Mutating a minibinder against a Branchiostoma METTL21A-like protein

The binder covers a surface where a helix lies beside beta strands, forming a hydrophobic patch with polar and charged edges. This surface belongs to the protein N-lysine methyltransferase METTL21A-like from Branchiostoma, and the sequence used may be one domain of it. The structures described here, like every verdict on binding, come from computation rather than measurement.

Target sequence: MNLGTTETSYSGDDSTSNGGYPPSPWTKEQIYDLMAKRSRVLRYSYAGREIHIKEANIGIQEEVGTKVWHAGEAFCEFIQRRGRQLEDKTVIEVGAGTGLVGIVASLMGADVTLTDLKGILPNMEENVQINTKGCKHRPKVRELAWGRDLHQYTKGHYDYVIGTDVVYEEHMFRSLVVTLKHLCDVKTRVLLCHHVRWPDKDLKFMELFSADFTIVNQLRLPKQDLTVYLFEAKLKESH

Starting binder: SVEEDKKEIQELKYEIFEAIVAISQAKNGKGVSFQDVSKELKGMTKEELKAKLAELLEELEKAKEEREKREKEEQ

In silico complex, binder last:
Amino acid sequence: MNLGTTETSYSGDDSTSNGGYPPSPWTKEQIYDLMAKRSRVLRYSYAGREIHIKEANIGIQEEVGTKVWHAGEAFCEFIQRRGRQLEDKTVIEVGAGTGLVGIVASLMGADVTLTDLKGILPNMEENVQINTKGCKHRPKVRELAWGRDLHQYTKGHYDYVIGTDVVYEEHMFRSLVVTLKHLCDVKTRVLLCHHVRWPDKDLKFMELFSADFTIVNQLRLPKQDLTVYLFEAKLKESH
Amino acid sequence: SVEEDKKEIQELKYEIFEAIVAISQAKNGKGVSFQDVSKELKGMTKEELKAKLAELLEELEKAKEEREKREKEEQ
Repeated sequence: MNLGTTETSYSGDDSTSNGGYPPSPWTKEQIYDLMAKRSRVLRYSYAGREIHIKEANIGIQEEVGTKVWHAGEAFCEFIQRRGRQLEDKTVIEVGAGTGLVGIVASLMGADVTLTDLKGILPNMEENVQINTKGCKHRPKVRELAWGRDLHQYTKGHYDYVIGTDVVYEEHMFRSLVVTLKHLCDVKTRVLLCHHVRWPDKDLKFMELFSADFTIVNQLRLPKQDLTVYLFEAKLKESH
Repeated sequence: SVEEDKKEIQELKYEIFEAIVAISQAKNGKGVSFQDVSKELKGMTKEELKAKLAELLEELEKAKEEREKREKEEQ
């Protein structure tokens, strides 16, 4: 009945009684459907520009249960204060998500390639297009699945490799390190911005990463009461 | 609890690593291997980690003073 449809659904059914969320236990598909309905637009002010970011919930990717944007926001505040450091530098971002970080880097004058999985790219491209008109270097949006088809990317082509909130799935840690190692030569700088919150998991990644990379700087970035670190690293030189 | 101890130990390890990186920055800027530091810290109790951090913070202050001294001598 149209009038009574707090119950639409026929039902004292669990899903309708719970304010738009199904009751527990939730299947992965049910979580996916709920997330897909949560598209919104966020507004930021970085680099002297108002930036509008659409968070389209485009499906259940490995990052559905993880919010990774805290480190991205902290990184944007950090780089907007560094003036011209990124100007005319070539940058690739791994796991760019909505594109916020790569967009801000582009507004700061970097020549940015933003990357993620194929399913993420349409929303990312929309955000890039609406926020980077008039940028000195036209940002590029491309697919990069960690550990796969890396020959499409030339080792050492980029001055910087950036990842924010990319450390969250333990089964992806080795693929991420392989990807970072492929992208870098000895001159390349890796900037990893990471919200530290998982005791053993976070340390496992840093140990794996540090087998191939030397940490040359570590900064705590301001973000309320969260622990957010920016790591600057270089590929280790061969003996 | 066990979980609180793990969290505190992780935080101490990150603070120790932060201090070692800062010492490297103050001296030569060559960088630090998190893997090597982690091996050095392996098996340390929470109290040993706290003592290590205290030692490193003193070393960091000394390294900063030596850097300032060198910079003034260049003038």

The binder has 75 residues, so every residue numbered higher belongs to the target. Its first helix lays Gln10, Tyr14, Phe17 and Val21 across the patch, its loop residue Val32 makes a backbone hydrogen bond with target Ile215, and its second helix sets Phe34 against target Leu203, Met206 and Glu207. Each variant is made from, and compared with, the working design, meaning the best design so far.

Q10M replaces a glutamine that rests on target Pro199 and Leu203. The mutation is expected to enhance affinity and enters the working design. Methionine keeps both contacts and also reaches Val196 and Arg197, probably because its flexible, nonpolar chain suits this largely hydrophobic spot.

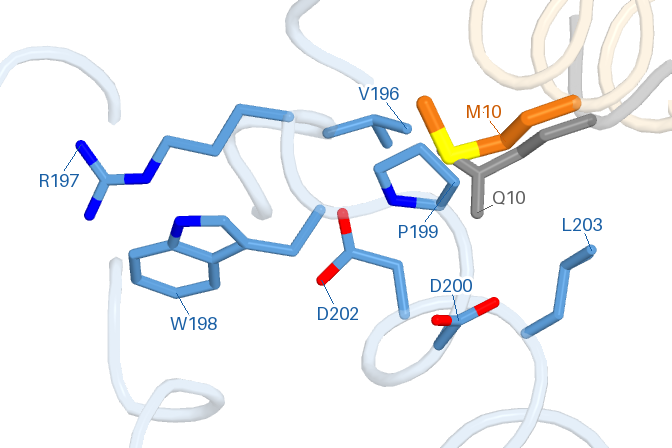
Q10M near target Val196, Pro199 and Leu203, with the old side chain gray, the new one orange and target residues blue. Each close-up shows one of several predicted models, with close polar atoms joined by dashes; some don't hold up in repeat predictions, and the text doesn't count them.

E18Y changes a first-helix glutamate that touches target Gln218 and hydrogen bonds to Tyr229. It is computed to be strongly unfavorable, and Glu18 stays. The variant cannot be placed reliably on the target, so crowding by the ring or loss of the carboxylate is only a possible cause.

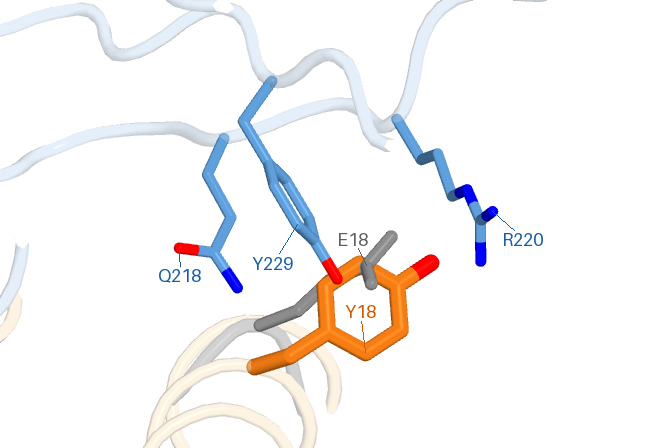
E18Y beside target Gln218, Arg220 and Tyr229.

In the binder's loop, S33T adds a methyl group to a serine that just grazes target Ser210 and Lys236. This is expected to reduce affinity sharply, and serine is retained. No dependable bound arrangement emerges. Such faint contacts do not explain the loss, though the loop may tolerate a branched side chain poorly.

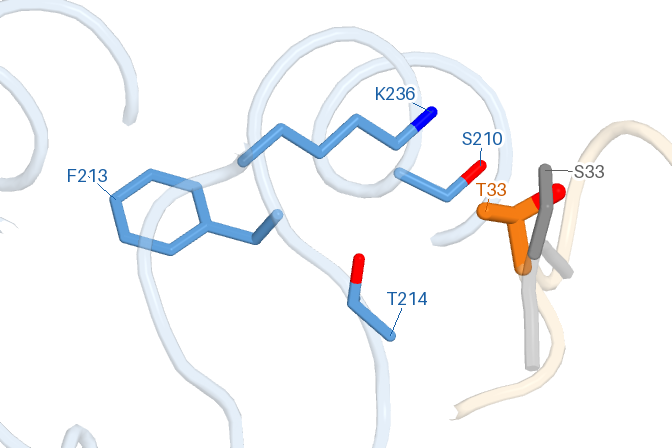
S33T overlaid on the working design's pose, near target Ser210, Thr214 and Lys236.

Q25R alters a glutamine late in the first helix that lies against target Asn217 and hydrogen bonds to it. The change is computed to be favorable, so the working design now carries Q10M/Q25R. Arginine still touches Asn217 but makes no hydrogen bond, which leaves the gain unexplained by the contacts.

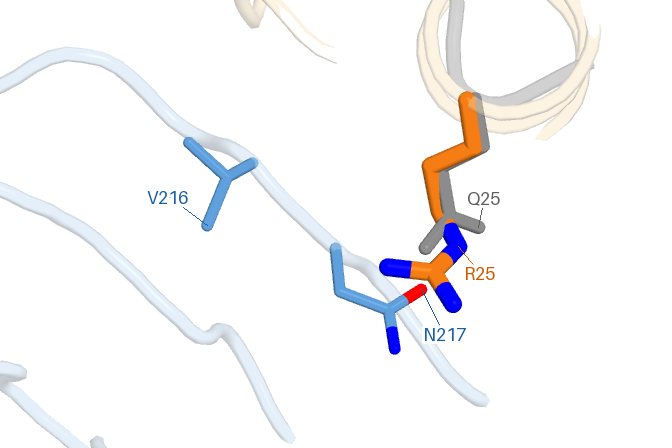
Q25R beside target Val216 and Asn217.

Y14L/G31P/K72A/E74Q spans several parts of the binder. Tyr14 nestles among target Val196, Leu203, Tyr229 and Phe231, with a backbone hydrogen bond to Gln218. Gly31 in the loop skims Thr214 to Val216, while Lys72 and Glu74 in the third helix have no lasting target contact. The set is expected to reduce affinity greatly and is discarded. Its position on the target is uncertain. Losing the ring or stiffening the loop could be responsible, but this variant cannot separate them.

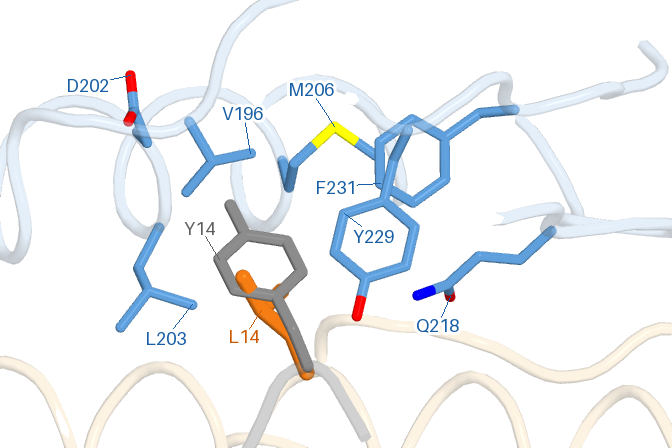
Y14L overlaid on the working design's pose, among target Val196, Leu203, Tyr229 and Phe231.

K13Y/Y14I/E18T/R25T stays within the first helix. Besides Tyr14, it replaces Lys13, which brushes target Leu203, and Glu18 and Arg25, which meet Gln218 and Asn217 respectively. The combination is computed to be highly unfavorable and is dropped. No trustworthy complex results. Isoleucine and threonine branch close to the backbone and may weaken the helix, in addition to removing existing contacts.

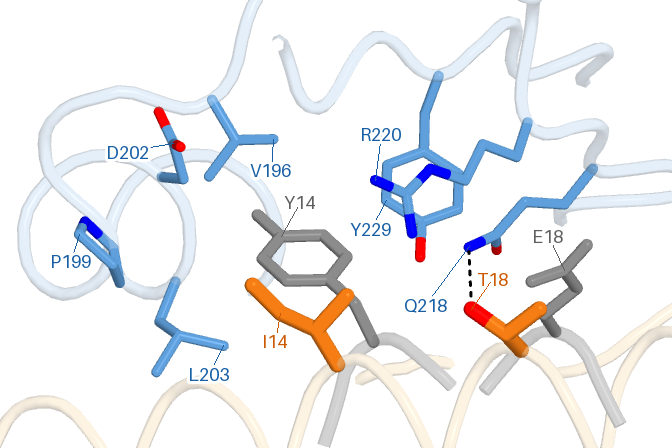
Y14I and E18T near target Val196, Leu203, Gln218 and Tyr229.

M10D puts a short acid in place of the methionine lying on target Val196, Pro199 and Leu203. A large reduction in affinity is expected, and Met10 remains. Aspartate touches Pro199 and Leu203 but loses Val196 and sits close to Asp200. With the rest of the binder unchanged, lost nonpolar contact and like-charge repulsion are plausible costs.

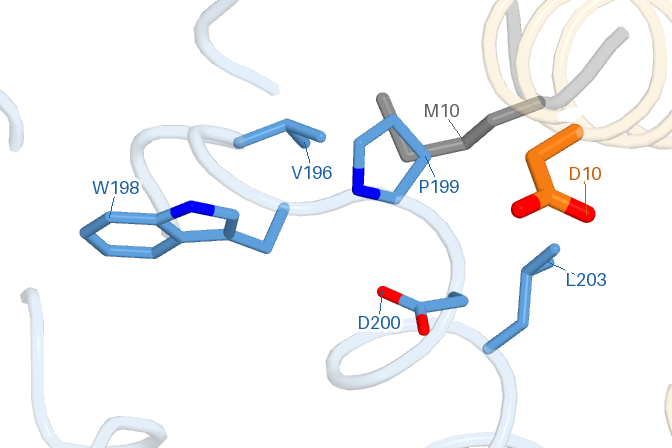
M10D near target Val196, Pro199, Asp200 and Leu203.

K6N/M10Q/R25Q/S38Y restores both starting glutamines. It also changes Lys6, a first-helix residue at the fringe of target Pro199 and Asp200, and Ser38, which hydrogen bonds to Glu207 from the second helix. Together these are computed to be very unfavorable, and none is kept. The variant has no well-defined placement. Undoing earlier gains probably contributes, and tyrosine may not fit where serine did.

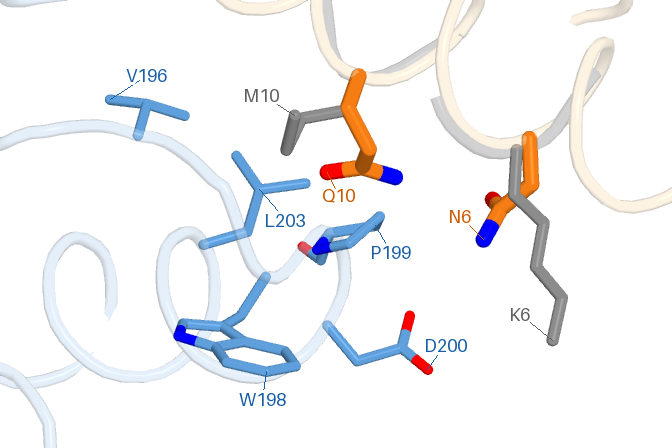
M10Q and K6N overlaid on the working design's pose, near target Pro199, Asp200 and Leu203.

Y14L alone removes the ring that contacts target Val196, Leu203, Tyr229 and Phe231. It is expected to reduce affinity substantially, so the working design is unchanged. Leucine holds on to Val196 and Leu203 but loses the aromatic partners and the backbone hydrogen bond to Gln218. Binder Glu18 gains a salt bridge to Arg220, which apparently cannot compensate in this setting.

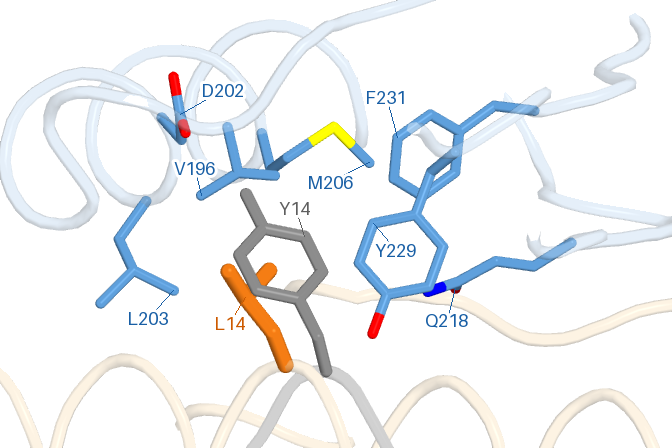
Y14L among target Val196, Leu203, Gln218, Tyr229 and Phe231.

F17A trims a first-helix phenylalanine that meets target Ile215 and Phe231 in the starting model but only brushes Gln218 in the working design. The mutation is computed to be roughly neutral and is not adopted. Alanine brushes Gln218 too, while elsewhere Met10 gains Trp198 and Gln35 loses its packing against Ser210. The ring seems to contribute little here.

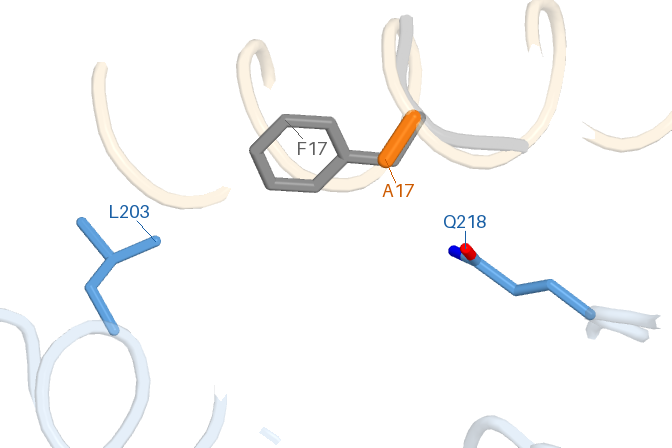
F17A near target Leu203 and Gln218.

K6N/M10Q/R25Q/G31S combines the change at peripheral Lys6 with glutamines for Met10, on the hydrophobic patch, and Arg25, beside target Asn217. It also gives a side chain to Gly31, next to the target strand. Affinity is expected to fall steeply, and the variant is set aside. No convincing binding mode is found. The reversions may again matter, as may the loss of glycine's backbone freedom.

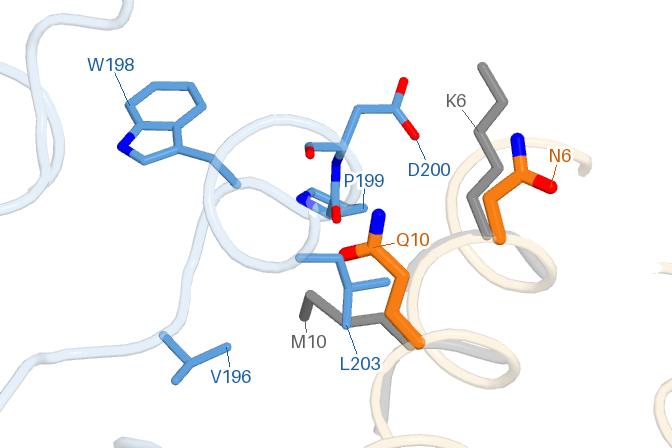
M10Q and K6N superimposed on the working design's pose, beside target Val196, Pro199 and Leu203.

S33E brings a negative charge to the loop serine that lightly touches target Ser210 and Lys236. It is computed to be strongly unfavorable, and Ser33 stays. Glutamate does form a salt bridge with Lys236, and Met10 gains Trp198, so the contacts do not account for the result. Taken with S33T, it suggests that the loop prefers a small residue here.

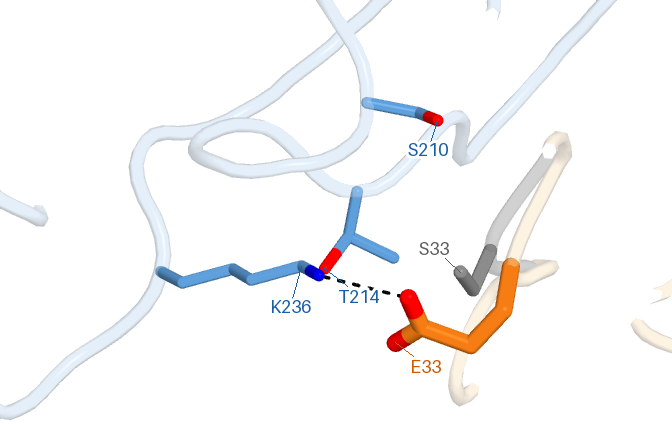
S33E near target Ser210, Thr214 and Lys236.

K30A shortens a loop lysine in glancing contact with target Thr214 and Val216. Predicted affinity is essentially unchanged, and lysine is retained. Alanine makes the same faint contacts, and Arg25 picks up Val216. The lysine side chain probably does little for the interface.

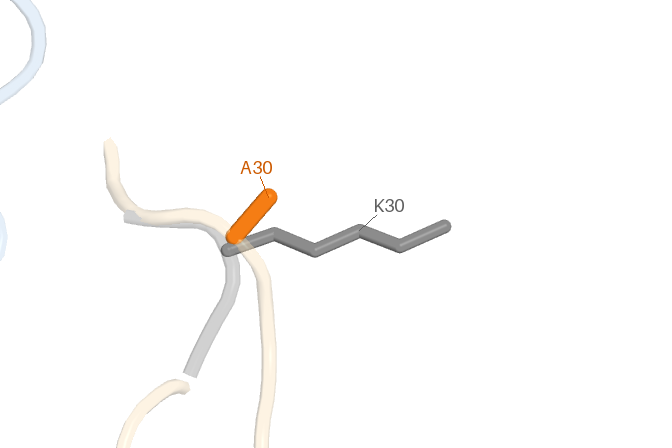
K30A, with no target residue close enough to be drawn.

M10W places a large aromatic group where methionine meets target Val196, Pro199 and Leu203. This mutation is expected to reduce affinity and is left out. Tryptophan keeps Pro199 and Leu203 but misses Val196, and binder Tyr14 loses Phe231. The rigid ring may fit less well and disturb its neighbor.

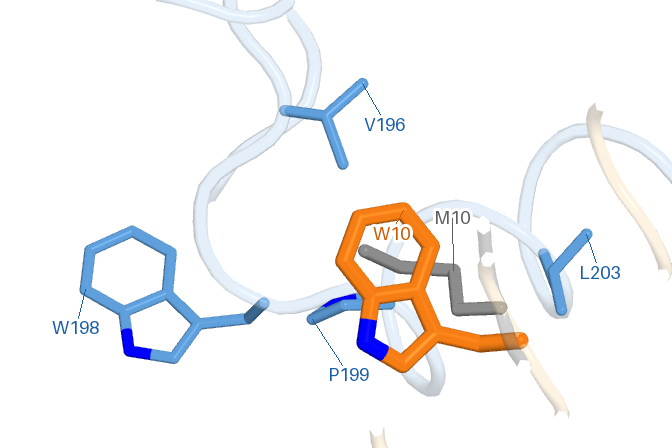
M10W near target Val196, Trp198, Pro199 and Leu203.

V21L lengthens a first-helix valine seated on target Ile215, Asn217 and Gln218. The substitution is computed to be unfavorable, so valine stays. Leucine retains those partners and adds Val216. The contacts offer no clear explanation, although extra bulk might hold the helix away from the strand.

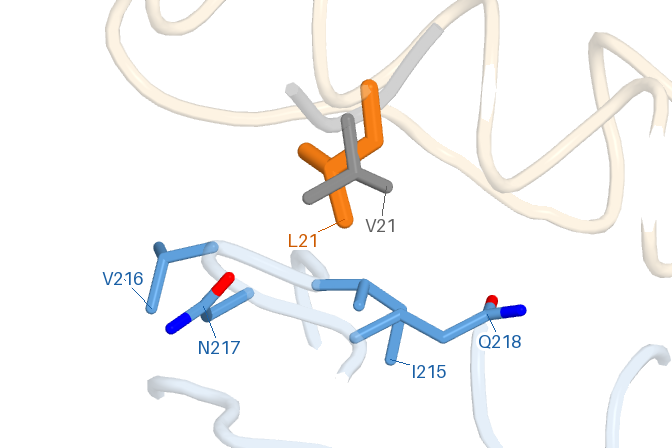
V21L against target Ile215, Val216, Asn217 and Gln218.

E18P substitutes proline for the glutamate now resting on target Gln218. It is expected to reduce affinity severely and is not carried forward. Proline touches Gln218 and Tyr229, but Met10 trades Val196 for Asp200, and Tyr14 gains Pro199 while losing Phe231 and its backbone hydrogen bond. Proline lacks the amide hydrogen used in helical bonding, so a distorted helix is a likely cause.

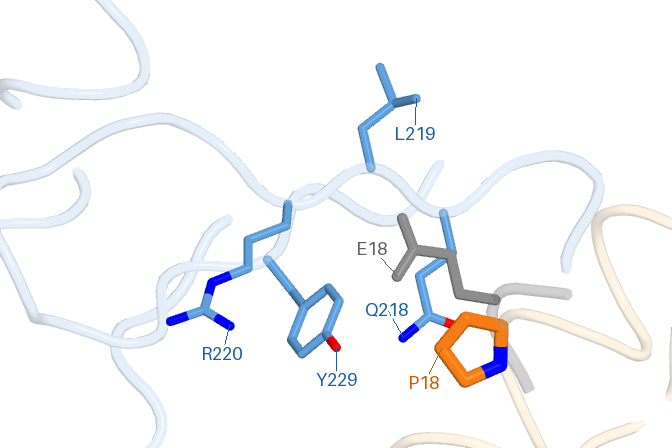
E18P beside target Gln218, Arg220 and Tyr229.

M10D/E11V/Y14L/Q35R changes Met10 and Tyr14 on the hydrophobic patch, along with Glu11, which scarcely reaches target Thr227. In the second helix it replaces Gln35, which touches Glu207, Ser210 and Ala211 and hydrogen bonds to the Glu207 backbone. The combination is computed to be favorable and becomes the working design.

Asp10, Val11 and Leu14 all meet target Pro199, as does Lys7. Asp10 and Leu14 also touch Leu203, and Asp10 lies against Asp200. Arg35 keeps Ser210 and Ala211, with a backbone hydrogen bond to Ser210. Elsewhere, Glu15 gains a salt bridge to Arg220 and Glu18 also contacts that arginine, while Ser38 loses its packing against Glu207. Since M10D and Y14L are each computed to be strongly unfavorable alone, their effects depend on their company. The first helix may settle differently, giving up Val196 for closer engagement of Pro199 and Arg220, but no single mutation can take the credit.

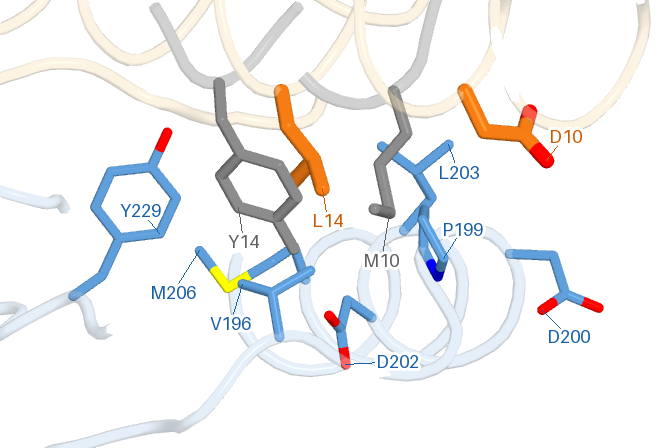
Y14L and M10D near target Val196, Pro199, Asp200, Leu203 and Tyr229.

This variant is the best overall. It differs from the start by Q10D/E11V/Y14L/Q25R/Q35R, a set expected to enhance affinity greatly, and its interface is predicted with confidence.

Final binder: SVEEDKKEIDVLKLEIFEAIVAISRAKNGKGVSFRDVSKELKGMTKEELKAKLAELLEELEKAKEEREKREKEEQ

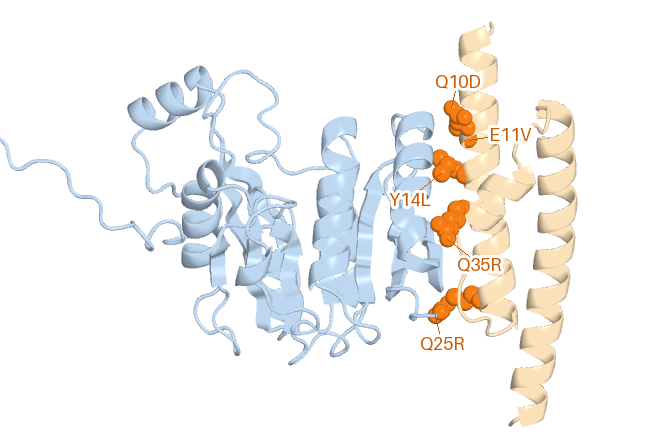
The final complex, with the target pale blue, the binder pale orange and side chains that differ from the start as orange spheres.

The predictions favor a binder that covers target Pro199 and Leu203 with a matched set of side chains at positions 10, 11 and 14. Flexible Met10 with aromatic Tyr14 is one solution, and Asp10 with nonpolar Val11 and Leu14, accompanied by Arg35, is computed to be better. In that design, acidic Glu15 and Glu18 form salt bridges with target Arg220, Glu18 hydrogen bonds to Tyr229, compact Val21 sits on the strand, and long Arg25 meets Asn217. Val32 pairs its backbone with Ile215, and small Ser33 hydrogen bonds to Lys236. Aromatic Phe34, Arg35 and polar Ser38 cover the target helix, though none is varied alone.

The predictions disfavor tryptophan at binder position 10, tyrosine or proline at 18, leucine at 21, and threonine or glutamate at 33. They also argue against introducing Asp10 or Leu14 in isolation, or assuming that an added contact or salt bridge will improve the interface as a whole.